# An antibody Fv against a Porphyromonas helix-turn-helix protein

The starting design is an antibody Fv that holds its target, a helix-turn-helix domain-containing protein from Porphyromonas, mainly through a long CDR-H3 loop. Every structure and every statement about binding here comes from computational prediction, not experiment.

Target sequence: MTAQEIQQEIGRLREEQKITKYKVIKDGVMSSTTAITNFESGAQTAQITTIERYLDYLGYKLEVVPQ

Starting Fv: VH: QVQLVQSGAEVKKPGSSVKVSCKASGGTLSNLIIGWVRQAPGQGLEWVGSVFADYGTTNYARKFQGRVTITADKSSNIAYMELTSLRFEDTAVYYCAREYAIRIGNFILINKGMMDVWGQGTTVTVSS VL: QSALTQPPSASGSPGQSVTISCTGTYNDGGNFNFVSWYQQHAGKVPKLMIFENRRRASGVPDRFSGSKSGNTASLTVSGLQAEDEADYYCSSYDFATDSVVFGGGTKLTVL

Structure prediction before any mutation:
């Protein structure tokens, strides 16, 4: 599903930028390493506001393209 | 693949205004952020600002705040940058560029300020 | 004045490797964490070479590589060729000022 793919891409972007899960928590983006791990796995669809907050932290803007 | 084609060179007097156009071809401005970068003779690259075409939301470098207006017209597929109260130091080549994006289904992840497609540049000369 | 500092020049002989540095004056919470590199030949438009610190843009030879350690990003050109002679700019998004920042540029000369 598309949300799962976005959440997994967020994990890739975080790792590419060499930002630790601890840094994400310290900067107030996510609450715990468990929350980050679950989010980045894409096993459960996150709220759009969480996806947007995490993307904004990584330097990305989320937009929708009508099909 | 999108190409950006800019309007031709301009010669302007101090105190006047210039409006540079940037037309997308091979695609649309929809879902694009168009940034503007200038380069004075012998100098480096300087970001001026950007516009997200779908909503018209803009972001301007502080140096240009109050003198620049960046717009996009999706119906004509043209973005514009207007710079007012021109000075000699505004003499530069002005580039438009598309910000890089990752497409996932019907979503786009747009990298802020990273520019993968550039227009050919528009030379603006301010002289009396 | 740029918040991203590059040496004004660099040089190397054909076949050698040259590294161009790009140092931020501040690297906190994502400021300058995401660096791009542009190549500009004299009289030409800039071309994106590297993005996301180390990813090559489409069509860019693998002898161009990027890396980042702390607040310093590096562009390395290996197997230097005459056509690599150009100006090189680093760039990043500065979240503190909500703006795009370019380094001052480095003129790479092939000897």
């Amino acid at each position: 599903m598309t949300a799962q793919e976005i959440q997994q891409e967020i994990g890739r972007l975080r790792e590419e930028q060499k930002i630790t899960k601890y840094k994400v928590i310290k900067d107030g983006v996510m609450s715990s390493t468990t929350a980050i791990t679950n989010f980045e796995s894409g096993a459960q669809t996150a709220q759009i506001t969480t996806i947007e907050r995490y993307l904004d932290y990584l330097g990305y803007k989320l937009e929708v393209v009508p099909q | 693949q999108v190409q950006l084609v800019q309007s031709g060179a301009e010669v302007k007097k101090p105190g006047s205004s210039v409006k540079v156009s940037c037309k997308a071809s091979g695609g649309t401005l929809s879902n694009l952020i168009i940034g503007w970068v200038r380069q004075a003779p012998g100098q480096g690259l300087e970001w001026v600002g950007s516009v997200f075409a779908d909503y018209g939301t803009t972001n301007y470098a502080r140096k240009f705040q109050g003198r620049v207006t960046i717009t996009a017209d999706k119906s004509s597929n043209i973005a514009y940058m207007e710079l007012t109260s021109l000075r000699f130091e505004d003499t530069a080549v002005y580039y438009c560029a598309r910000e890089y994006a990752i497409r996932i289904g019907n979503f786009i992840l747009i990298n802020k300020g990273m520019m993968d497609v550039w227009g050919q540049g528009t030379t603006v000369t301010v002289s009396s | 004045q740029s918040a991203l500092t590059q040496p004004p020049s660099a040089s190397g002989s054909p076949g050698q490797s040259v590294t161009i540095s790009c140092t931020g004056t501040y690297n906190d919470g994502g400021n300058f964490n995401f660096v791009s590199w542009y190549q500009q030949h004299a009289g030409k438009v800039p071309k994106l070479m590297i993005f996301e610190n180390r990813r090559r843009a489409s069509g860019v030879p693998d002898r161009f590589s990027g890396s980042k350690s702390g607040n310093t990003a590096s562009l390395t050109v290996s197997g230097l060729q005459a056509e690599d002679e150009a100006d090189y700019y680093c760039s990043s998004y500065d979240f503190a000022t909500d703006s795009v920042v370019f380094g001052g540029g480095t003129k790479l000369t092939v000897l």

Heavy- and light-chain residues carry the prefixes H: and L:, and target residues have none. Numbering is sequential along each chain and follows no antibody scheme.

CDR-H3 lies alongside a target strand, with H:Asn106, H:Ile108 and H:Ile110 forming backbone hydrogen bonds to Val65, Glu63 and Lys61. H:Ile104 and H:Phe107 reach the target's first helix around Ile6. The light chain sits near Gln17, Gly59 and Tyr60.

## CDR-H3 along the target strand

The first variant changes H:Ile108 to Thr, and predicted binding is sharply reduced. Isoleucine pairs with the backbone of Glu63 and rests against Val65, whereas the threonine variant has no reliable pose. Threonine is similarly branched but smaller and polar, which suggests that this spot needs a hydrophobic side chain.

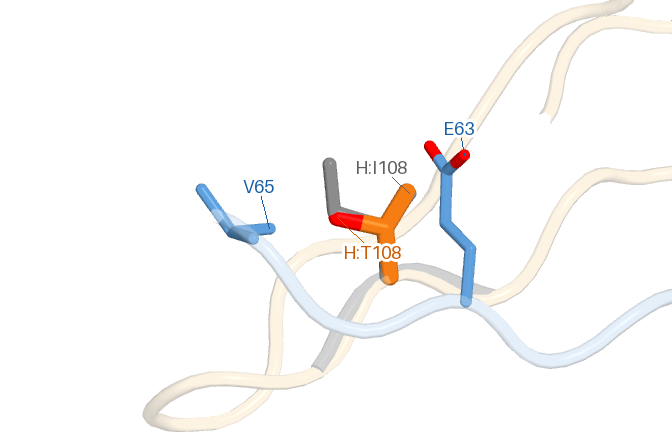
H:Ile108 to Thr beside Glu63 and Val65, with the old side chain gray, the new one orange and target residues blue. The close-ups each come from a single predicted structure, whose polar contacts are dashed; the text goes by what most predictions agree on, which may be fewer bonds.

Changing H:Phe107 to Leu is predicted to be deleterious. Both side chains touch Thr2, Ile6, Leu62 and Val64, but the larger ring probably fills this space between helix and strand better. A new hydrogen bond from L:Arg54 to the Gln17 backbone does not compensate.

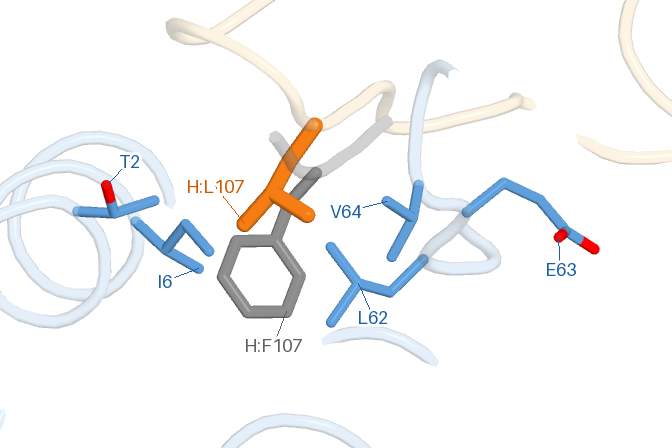
H:Phe107 to Leu among Thr2, Ile6, Leu62 and Val64.

H:Ile108 to Leu is predicted to boost binding, and this variant becomes the best design so far. The Glu63 backbone bond and Val65 packing persist, while H:Ile102 gains contact with Glu9 and H:Leu109 with Ile6. Leucine keeps the position hydrophobic, and the gain may come from the loop settling against the helix.

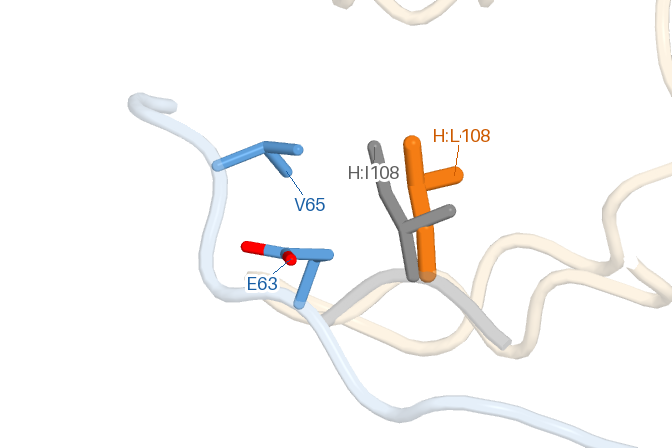
H:Ile108 to Leu next to Glu63 and Val65.

## Around Glu16, Gln17 and Tyr60

The next variant combines H:Arg103 to Asn with L:Arg55 to Tyr and is expected to be a weaker binder. H:Arg103 packs against Val65 and hydrogen-bonds to the Pro66 backbone, while asparagine only grazes Val65. L:Arg55, which by now forms a salt bridge with Glu16, gives way to a tyrosine that packs there and makes an uncharged hydrogen bond. H:Ile102 also loses Glu9. Either substitution could be responsible, and neither is kept.

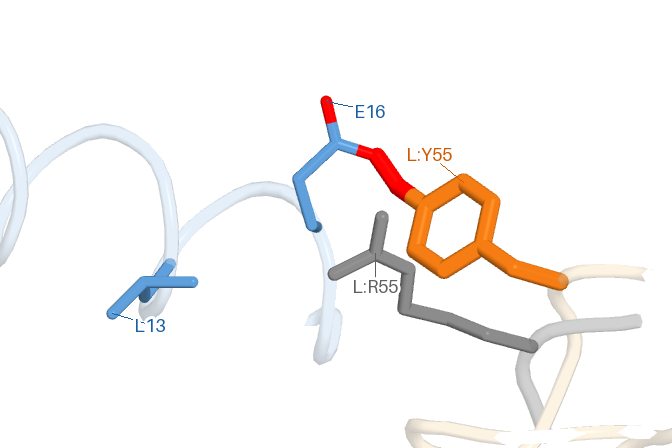
L:Arg55 to Tyr near Leu13 and Glu16.

L:Phe34 to Lys is computed to be favorable and is carried forward. Phenylalanine lies against Gln17, Tyr57, Leu58 and Gly59, and lysine retains only Gly59, so the contacts do not explain the gain. A flexible, charged side chain may suit this partly polar surface better than a rigid ring.

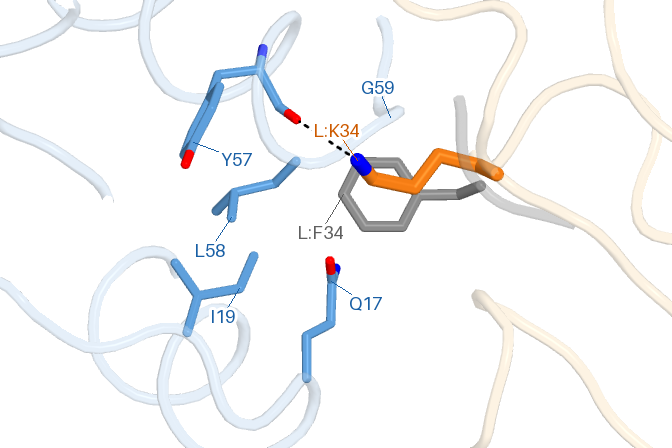
L:Phe34 to Lys with Gln17 and Tyr57 through Gly59.

With H:Asn111 to Thr, predicted binding falls steeply. Both residues pack against Tyr60, and the visible loss is elsewhere, between H:Leu109 and Glu9. That seems little for so large an effect, though threonine's branching close to the backbone may disturb the loop. Asparagine stays.

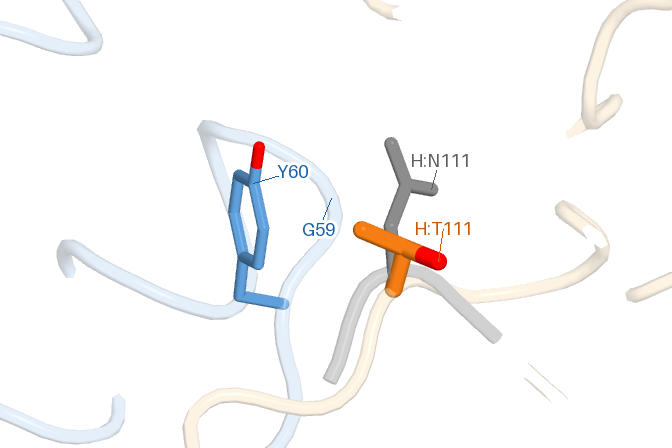
H:Asn111 to Thr beside Gly59 and Tyr60.

L:Arg55 to Leu is predicted to diminish binding. Arginine both packs against Glu16 and pairs with its charge, while leucine finds no lasting contact with the target. Together with the earlier tyrosine variant, this points to the value of a long, positive side chain here.

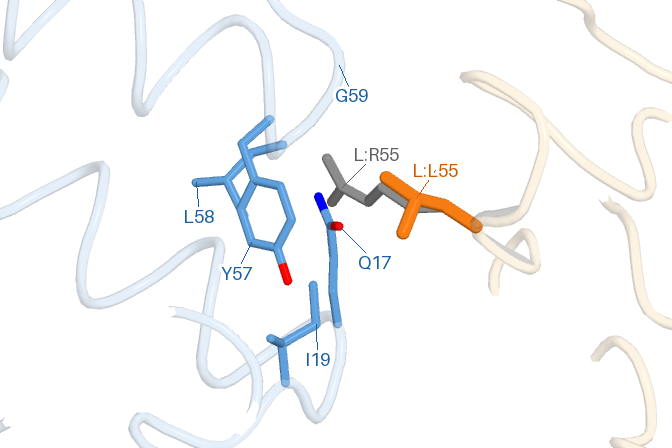
L:Arg55 to Leu, with the old binder overlaid on the new pose and Gln17, Ile19 and Tyr57 through Gly59 drawn.

## The first helix and the rim of the interface

Shortening H:Ile102 to Val is predicted to be strongly deleterious. Isoleucine reaches Glu9, but valine, one carbon smaller, makes no stable target contact, and H:Leu109 loses Glu9 as well. H:Lys112 gains a salt bridge with Asp56 and packing on Gly59, yet these fail to offset the loss. Reaching the helix appears to matter more.

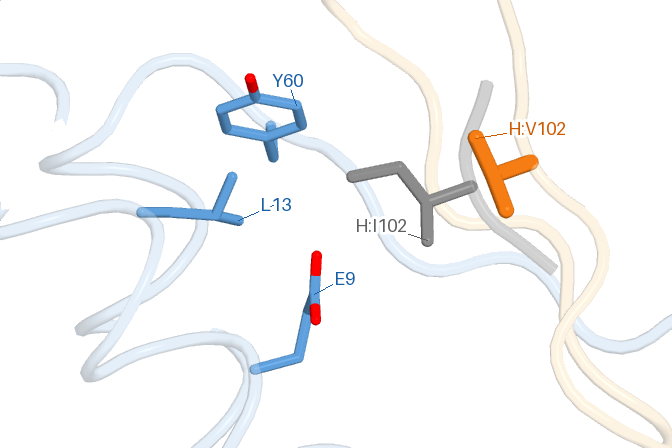
H:Ile102 to Val near Glu9, Leu13 and Tyr60.

L:Asn31 to Tyr is predicted to be beneficial, giving a new best design so far. Asparagine only brushes Asp56 and Tyr57, and tyrosine has no persistent target contact at all. However, L:Lys34 now hydrogen-bonds to Gln17, so the benefit may be indirect, through the positioning of CDR-L1.

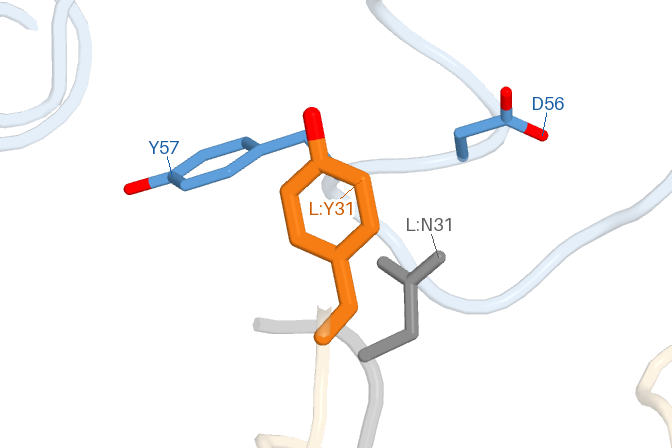
L:Asn31 to Tyr, shown with Asp56 and Tyr57.

Predicted binding is improved when H:Asp54 to Ala is paired with H:Ile110 to Val, and both are kept. Alanine touches Pro66 as aspartate does, valine preserves the Lys61 backbone bond and Glu63 packing, and H:Tyr100 gains contact with Tyr60. Removing a negative charge beside a nonpolar proline could help, and valine is well suited to strands, but the credit cannot be assigned to either.

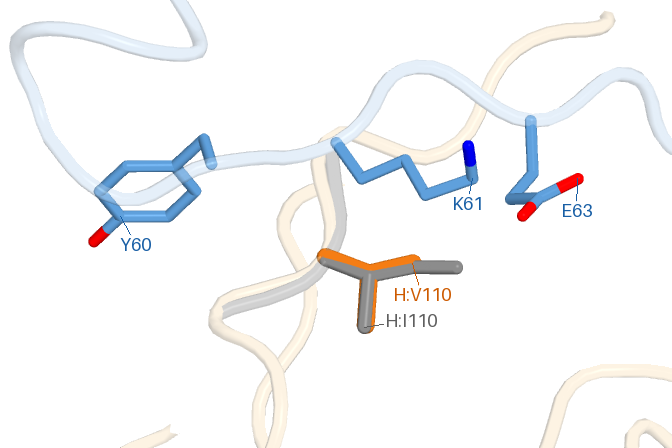
H:Ile110 to Val alongside Tyr60, Lys61 and Glu63.

## The middle of CDR-H3 and neighboring CDR-L1

H:Leu109 to Ile together with L:Phe32 to Gln is computed to be unfavorable. Leucine touches Ile6, Glu9 and Leu55, and isoleucine trades Ile6 for Tyr60. Meanwhile, H:Tyr100 and H:Ile102 lose Tyr60, and H:Ile102 also leaves Leu13.

The light chain gains contacts. Where phenylalanine has no stable partner, glutamine packs against Ile19, Tyr57 and Leu58 and forms a backbone bond with Tyr57. L:Lys34 adds hydrogen bonds to the Leu58 and Gly59 backbones. These apparently do not make up for the disturbed CDR-H3 packing, and the pair is dropped.

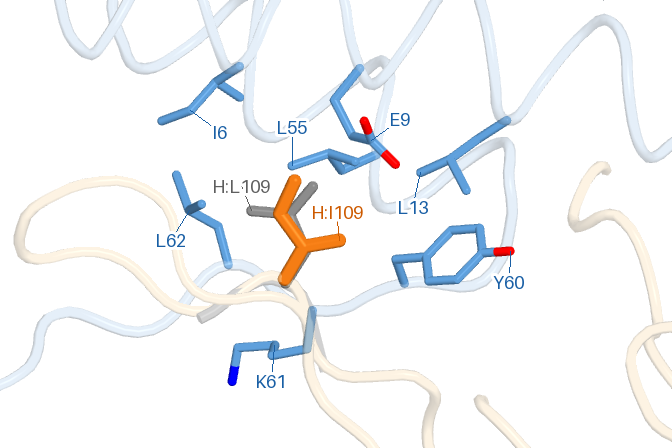
H:Leu109 to Ile among Ile6, Glu9, Leu13, Leu55 and Tyr60.

Combining H:Arg103 to Met with L:Phe32 to Gln leaves predicted binding essentially unchanged. At this stage arginine only skims Val65 and Pro66, so little is lost when methionine makes no firm contact. Glutamine merely brushes Asp56. Both positions look peripheral, and neither substitution is adopted.

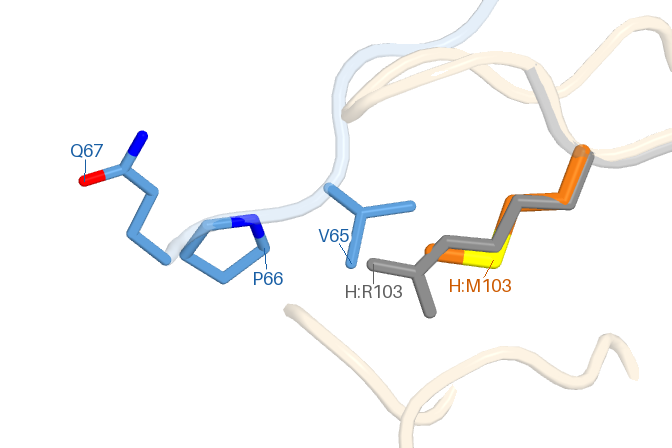
H:Arg103 to Met near Val65, Pro66 and Gln67.

Reverting H:Leu108 to Ile is predicted to be neutral. The Glu63 backbone bond and Val65 packing remain, with added contact between isoleucine and Glu63 and between H:Asn31 and Val65. Leucine is retained, but its earlier advantage seems to depend on the surrounding sequence, since either hydrophobic residue now serves.

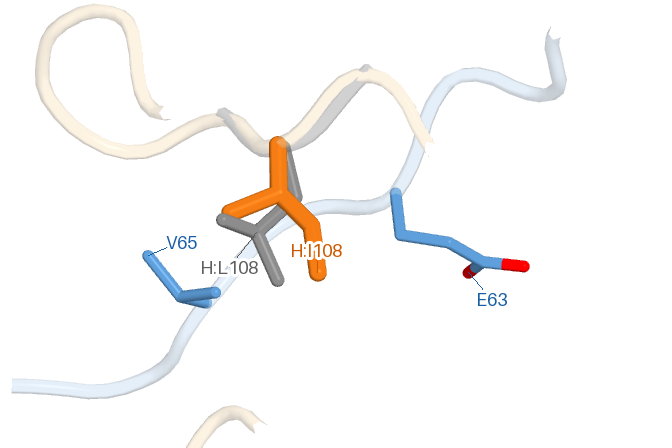
H:Leu108 to Ile against Glu63 and Val65.

On its own, L:Phe32 to Gln makes no appreciable difference to predicted binding and is not kept. Phenylalanine stays clear of the target, and glutamine only grazes Asp56, Tyr57 and Gly59. Its closer contacts in the variant with H:Ile109 do not recur.

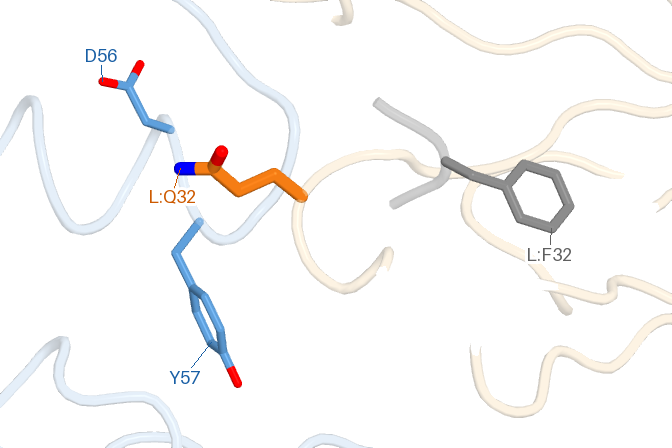
L:Phe32 to Gln near Asp56 and Tyr57, with the old binder overlaid on the new pose.

H:Leu109 to Ile alone is expected to give a much weaker binder. Isoleucine keeps Ile6, Glu9 and Leu55 and adds Tyr60, while L:Lys34 gains contacts with Gln17, Gly59 and Tyr60. Yet H:Tyr100 again loses Tyr60, H:Ile102 again loses Leu13, and H:Tyr55 leaves Pro66. Branching next to the backbone probably displaces the neighbors, making this substitution the likely cause of the earlier pair's decline too.

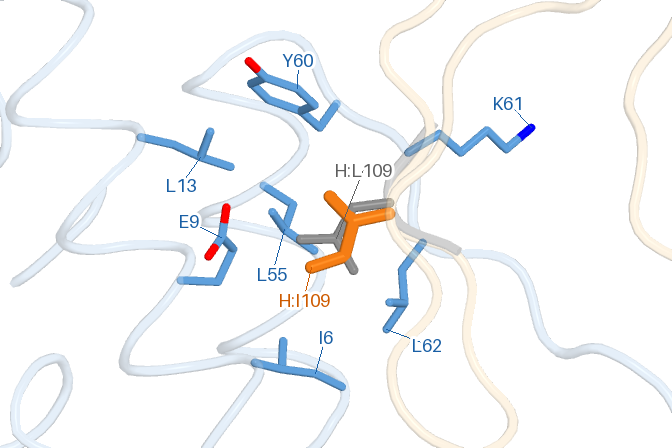
H:Leu109 to Ile, shown with Ile6, Glu9, Leu13, Leu55 and Tyr60.

## The complete interface

The best design overall carries H:Asp54 to Ala, H:Ile108 to Leu, H:Ile110 to Val, L:Asn31 to Tyr and L:Phe34 to Lys. Its predicted binding is far better than that of the starting design, and its interface is modelled with confidence.

Final Fv: VH: QVQLVQSGAEVKKPGSSVKVSCKASGGTLSNLIIGWVRQAPGQGLEWVGSVFAAYGTTNYARKFQGRVTITADKSSNIAYMELTSLRFEDTAVYYCAREYAIRIGNFLLVNKGMMDVWGQGTTVTVSS VL: QSALTQPPSASGSPGQSVTISCTGTYNDGGYFNKVSWYQQHAGKVPKLMIFENRRRASGVPDRFSGSKSGNTASLTVSGLQAEDEADYYCSSYDFATDSVVFGGGTKLTVL

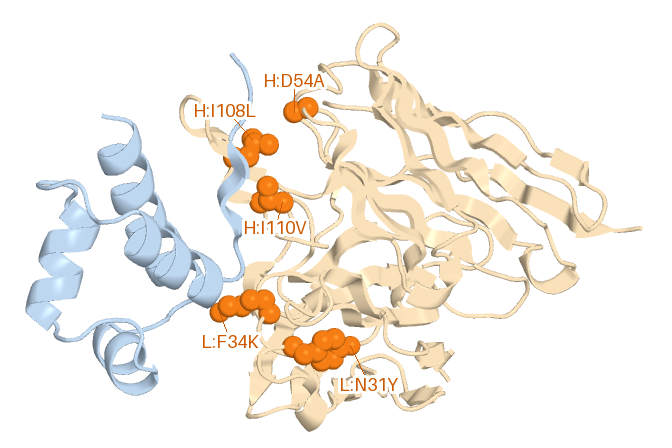
The final complex, with the target pale blue, the binder pale orange and side chains that differ from the start as orange spheres.

## What this target wants from a binder

The predictions favor a CDR-H3 that pairs with the backbone of Lys61, Glu63 and Val65 while packing closely against the first helix. They prefer an aromatic ring at H:107, leucine or isoleucine at H:108, leucine at H:109, the reach of isoleucine at H:102 and asparagine at H:111 beside Tyr60. Alanine at H:54 and valine at H:110 are favored as a pair.

On the light chain, they favor arginine at L:55 opposite Glu16, lysine at L:34 near Gln17, and tyrosine at L:31, probably for an indirect reason. L:32 and, in the final setting, H:103 appear more tolerant.

The predictions argue against smaller side chains at H:102 or H:107, a polar one at H:108, branching next to the backbone at H:109 or H:111, and loss of the positive charge at L:55. Extra contacts around the rim are not expected to make up for disturbed packing in CDR-H3.